The target is an SseB protein N-terminal domain-containing protein from an Erysipelotrichaceae bacterium: MKKYTDSMDIRMDAKLDQLLSQRKAPLSEEGMNQVLRDLTMHLTGNTVFACAVYPKEEALSKIDIHAADIEKADVMQGNDNEKYFPVYTDIDHLKKAKPVLKIGEFIYLMDKQDILDFLNSNEKVAAAVANPMEDDLLLYRMQLQNMIQIGRDSQKR

The starting binder is a nanobody: EVQLQESGGGLVQAGGSLRLSCAASGSILNAILVGWYRQAPGKQREVVAVISSAGLLEYVDSVKGRFTISRDNAKNTVYLQMNSLKPEDTAVYYCNVLLNYYTGEEEWGKGTLVTVSS

The site spans two target stretches, Met76 to Asn79 and Met133 to Leu138, and a nearby helix carrying Ser21. The binder's CDR2 pairs backbone to backbone with the first stretch and hydrogen-bonds to Asp136 in the second. CDR1 touches target Met133, while CDR3 reaches target Glu134 and the helix.

Residues are numbered sequentially along each chain, not by an antibody scheme. All structures and effects on binding here are a prediction model's presumably reasonable guesses, not measurements. Each design mutates the working design, meaning the best binder so far.

## Design 1: positions 52 and 102

The mutations are Ser52 to Asp and Tyr102 to Pro. Ser52 rests on target Met133 and hydrogen-bonds to Asp136, while Tyr102 hydrogen-bonds to target Ser21. The pair is far inferior by the score, and no reliable binding pose emerges. Asp52 may repel target Asp136, and proline lacks tyrosine's hydroxyl, but the two effects cannot be separated.

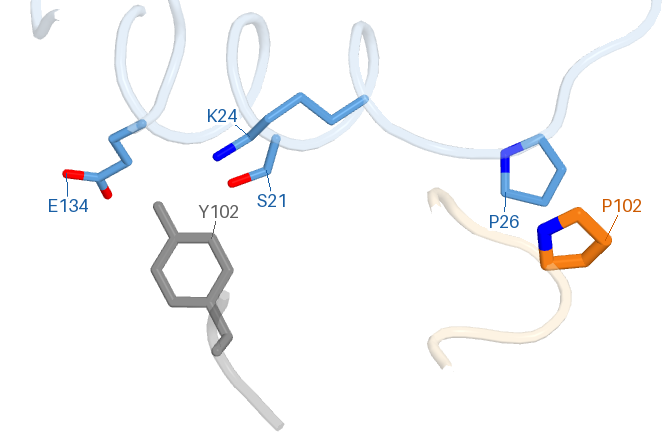
Tyr102 to Pro laid onto the earlier pose, with the old side chain gray, the new one orange, and target Ser21, Lys24, Pro26 and Glu134 blue. The close-ups each come from a single predicted structure, whose polar contacts are dashed; only those that persist from model to model count as bonds in the text.

## Design 2: position 54

Ala54 to Asn alters a CDR2 residue that lies against target Asp136 and Leu138, its backbone hydrogen-bonded to Asp136. This is computed to be strongly unfavorable. The binder's placement becomes uncertain, perhaps because a space that fits a methyl group cannot take an amide.

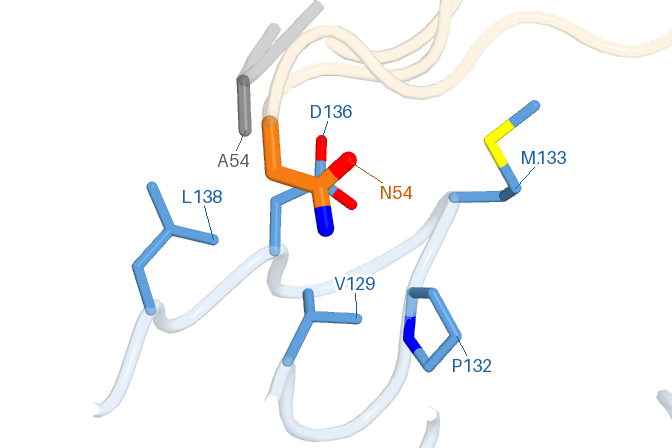
Ala54 to Asn on the earlier pose, near target Val129, Asp136 and Leu138.

## Design 3: positions 55 and 102

Gly55 to Ser comes with Tyr102 to Thr. The glycine shares a backbone hydrogen bond with target Asn79, and the tyrosine contacts target Ser21. By the score, the result is far inferior, with no dependable pose. The CDR2 turn may need glycine's flexibility, or threonine may fall short of the helix.

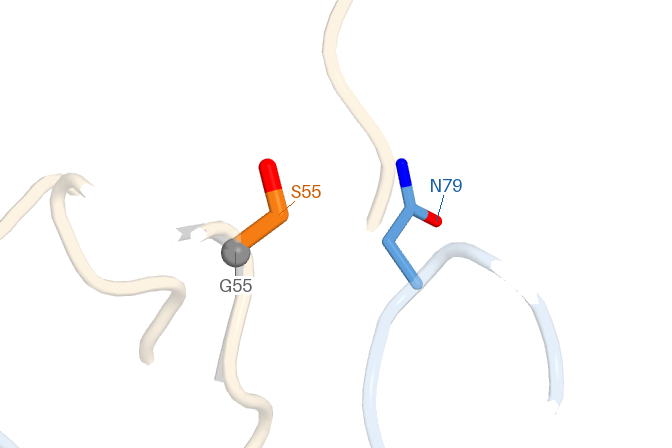
Gly55 to Ser beside target Asn79.

## Design 4: position 102

Tyr102 to Arg replaces the CDR3 side chain that leans on and hydrogen-bonds to target Ser21. The mutation is computed to be favorable and enters the working design. Arg102 keeps both interactions with Ser21 and adds a salt bridge to target Asp17, while binder Ser53 gains a hydrogen bond to target Lys24. A long, positive side chain probably suits this spot because it reaches an acid one helical turn from the original contact.

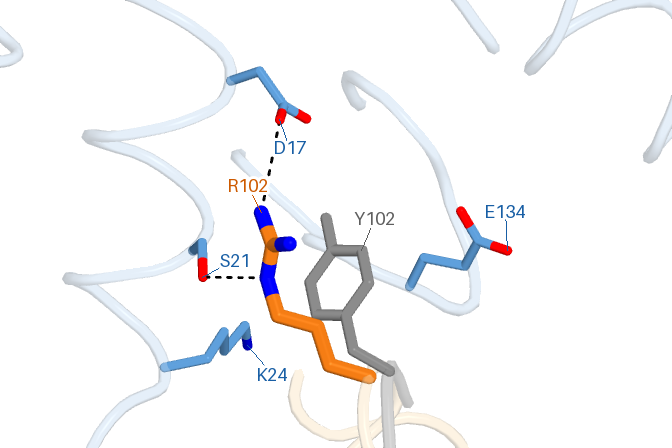
Tyr102 to Arg with target Asp17, Ser21, Lys24 and Glu134.

## Design 5: position 55

Gly55 to Ile adds a branched side chain where the backbone bonds to target Asn79. The design is far inferior by the score and cannot be placed with confidence. Glycine adopts backbone angles that isoleucine resists, so the turn may be distorted.

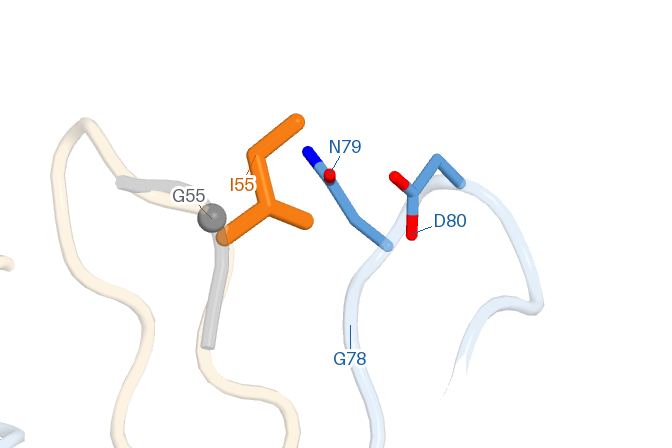
Gly55 to Ile on the earlier pose, near target Gly78, Asn79 and Asp80.

## Design 6: position 51

Ile51 to Arg changes a residue in contact with target Asn79. The effect is computed to be highly unfavorable, and no trustworthy pose remains. This position usually helps pack a nanobody's own core, so a charge here may unsettle the base of CDR2.

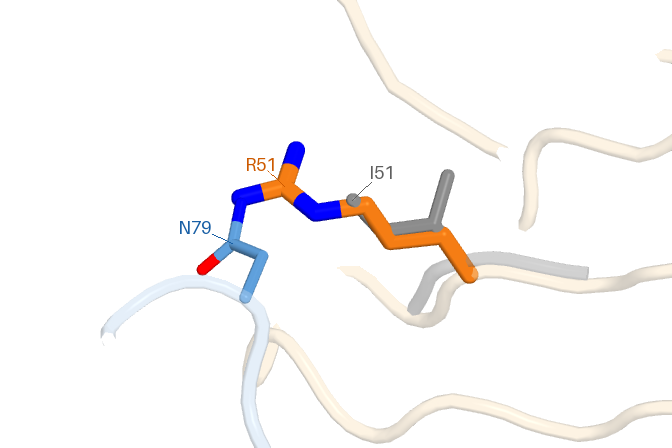
Ile51 to Arg on the earlier pose, beside target Asn79.

## Design 7: positions 50 and 57

Val50 to Ile accompanies Leu57 to Tyr. Val50 only grazes target Met133, whereas Leu57 pairs its backbone with target Gln77 and lies along Gly78 and Asn79. Together they are far inferior by the score. The pose is uncertain, and extra bulk at either position could be holding the backbones apart.

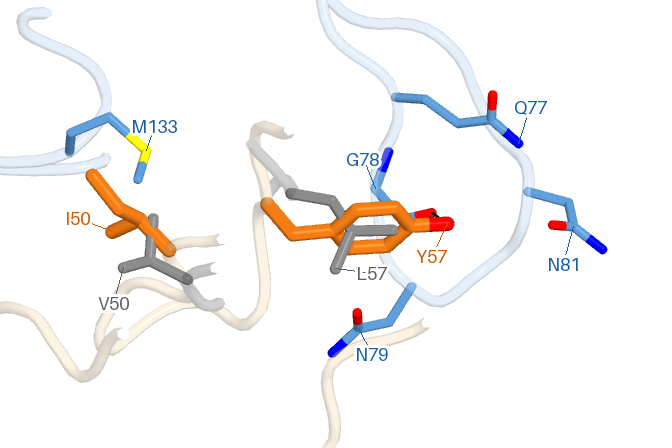
Val50 to Ile and Leu57 to Tyr with target Gln77, Gly78, Asn79 and Met133.

## Design 8: positions 51 and 55

Ile51 to Val and Gly55 to Lys change two residues that meet target Asn79. The combination is computed to be very unfavorable and yields no convincing pose. Given design 5, losing glycine is the likelier cause, although valine is not tested alone.

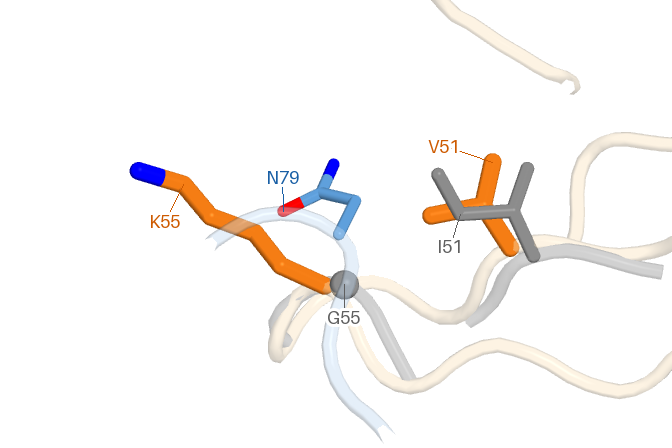
Ile51 to Val and Gly55 to Lys beside target Asn79.

## Design 9: position 52

Ser52 to Arg replaces the small residue that touches target Met133 and hydrogen-bonds to Asp136. By the score it is far inferior, and the model finds no reliable arrangement. Arginine complements the aspartate's charge but is probably too large for the space.

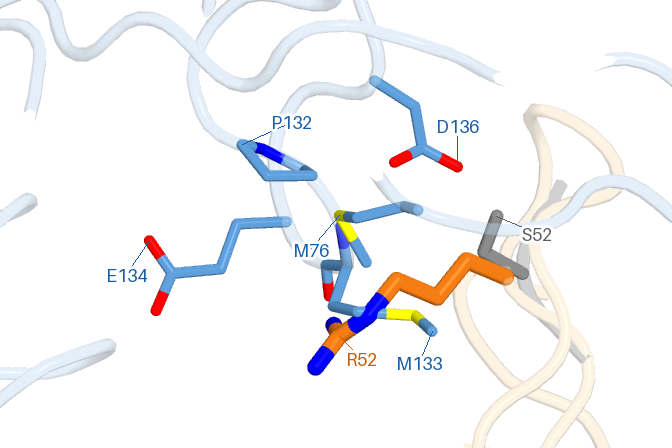
Ser52 to Arg on the earlier pose, near target Met76, Met133 and Asp136.

## Design 10: position 54

Ala54 to Arg lengthens the side chain next to target Asp136 and Leu138. This is computed to be strongly unfavorable, leaving the pose in doubt. Neutral asparagine and positive arginine fare alike, which suggests a size limit.

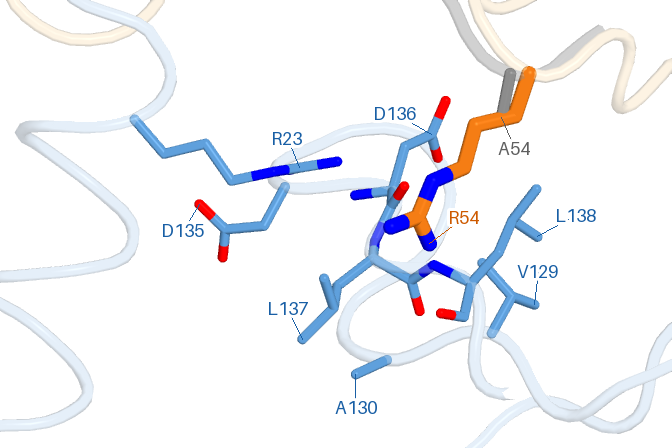
Ala54 to Arg on the earlier pose, near target Arg23, Asp136 and Leu138.

## Design 11: position 55

Gly55 to Arg alters the backbone partner of target Asn79. The design is far inferior by the score and lacks a dependable pose. Hydrophobic and charged replacements both cost heavily, so the requirement is probably glycine's shape or backbone freedom.

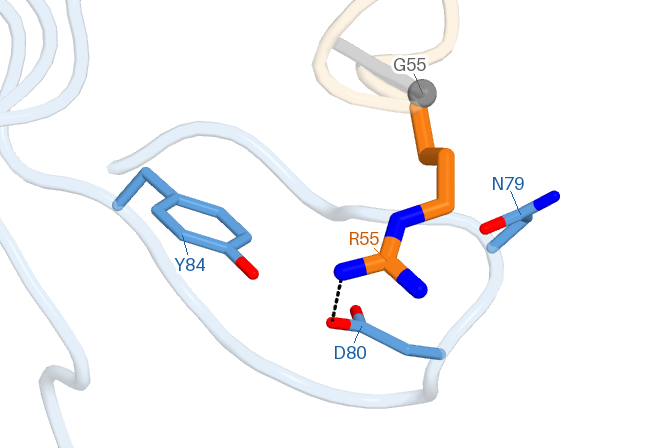
Gly55 to Arg with target Asn79, Asp80 and Tyr84.

## Design 12: positions 33 and 56

Leu33 to Val is paired with Leu56 to Ile. Leu33 touches target Met133, and Leu56 sits among target Met76, Tyr84, Val129, Pro132 and Met133. The pair is superior by the score, and both join Arg102 in the working design.

Val33 still meets target Met133, Ile56 keeps its neighbors except Pro132, and binder Val50 now settles against Met133. Reshaping these side chains while keeping them hydrophobic may improve the fit around the methionine, though neither mutation can be credited alone.

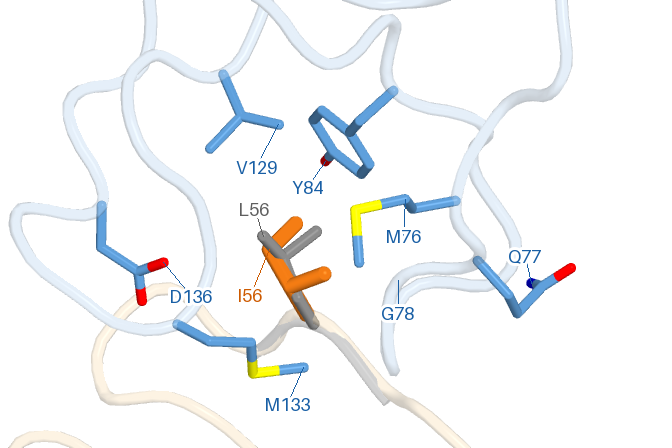
Leu56 to Ile among target Met76, Tyr84, Val129 and Met133.

## Design 13: position 57

Leu57 to Pro changes a residue that runs along target Gln77 to Asn79 and bonds to the backbone of Gln77. It is computed to be highly unfavorable, with no reliable pose. Proline has no backbone NH and bends strands, so it probably disrupts the pairing.

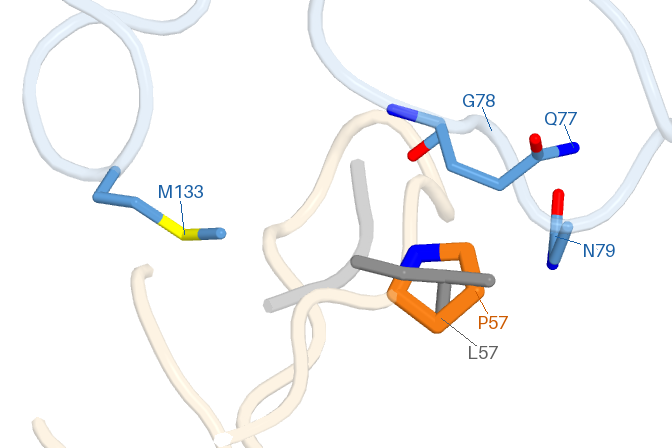
Leu57 to Pro on the earlier pose, near target Gln77, Gly78 and Asn79.

## Design 14: position 52

Ser52 to Gly removes the side chain that contacts target Met133 and hydrogen-bonds to Asp136. The result is inferior by the score, though less severely than with arginine. Gly52 only brushes those two residues, and the hydrogen bond is gone. Serine seems to suit the position by being both small and a hydrogen-bond donor.

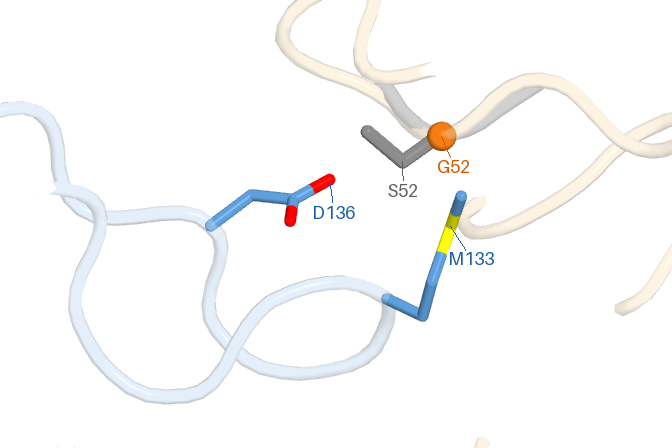
Ser52 to Gly beside target Met133 and Asp136.

## Design 15: position 102

Arg102 to Phe replaces a residue that now forms salt bridges with target Asp17 and Asp135, bonds to the Asp17 backbone and touches Ser21. The change is computed to be strongly unfavorable. Phe102 lies against target Ser21 and Lys24 but makes no salt bridges. Binder Ile32 also loses contact with target Glu134, and binder Ser53 its bond to target Lys24. Aromatic packing apparently cannot replace the charge pairing.

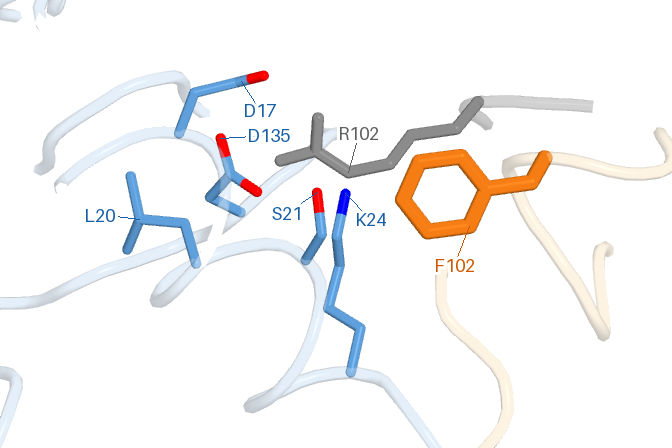
Arg102 to Phe with target Asp17, Ser21, Lys24 and Asp135.

## Design 16: position 32

Ile32 to Thr alters a CDR1 residue resting against target Glu134. This design is superior by the score and becomes the working design. Thr32 keeps the same contact, so the contacts do not explain the gain. A smaller, polar side chain may simply sit better beside a glutamate.

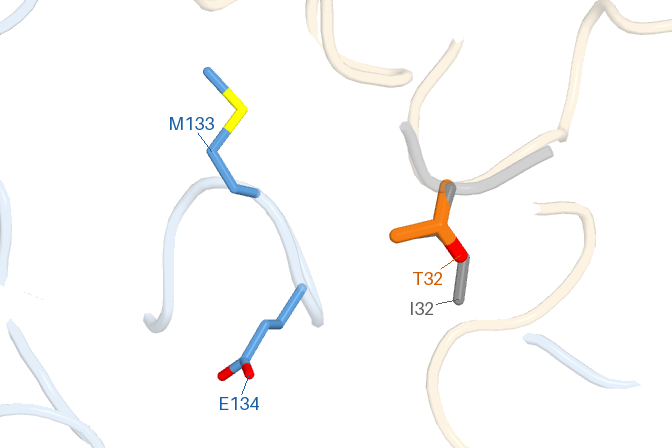
Ile32 to Thr beside target Met133 and Glu134.

## The final design and the target's preferences

Design 16 is the best overall and is far superior to the start by the score. It carries Ile32 to Thr, Leu33 to Val, Leu56 to Ile and Tyr102 to Arg, and its interface is predicted with confidence.

Its sequence is: EVQLQESGGGLVQAGGSLRLSCAASGSILNATVVGWYRQAPGKQREVVAVISSAGILEYVDSVKGRFTISRDNAKNTVYLQMNSLKPEDTAVYYCNVLLNYRTGEEEWGKGTLVTVSS

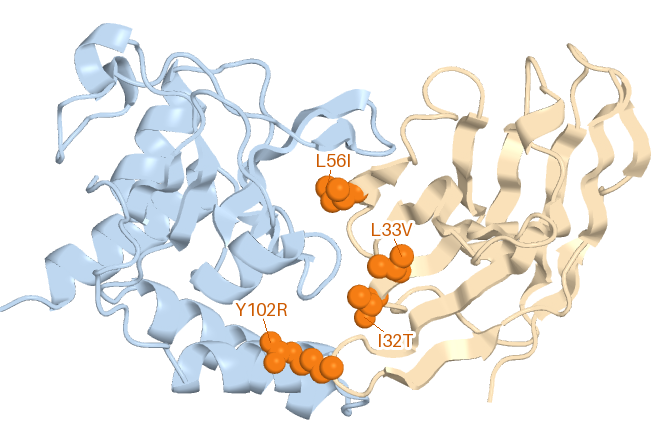
The final complex, with the target pale blue, the binder pale orange and the mutated side chains as orange spheres.

The predictions favor a closely fitted CDR2. Ser52, Ser53 and the backbone of Ala54 hydrogen-bond to target Asp136, while Gly55 and Leu57 pair with the target backbone at Asn79 and Gln77. Moderately sized aliphatic residues complete the fit, with Val33, Val50 and Ile56 around target Met133 and Ile51 against target Asn79.

In the other loops, the predictions favor arginine at 102 to meet target Asp17 and Asp135, and threonine over isoleucine at 32. Binder Glu58 and Tyr101 also make contacts but, like Ser53, are never varied.

They disfavor larger side chains at 52 and 54, glycine at 52, any tested replacement of Gly55, arginine at 51, proline at 57 and an aromatic ring in place of Arg102. Against this target, a complementary charge is expected to help binding only where there is room for the side chain that carries it.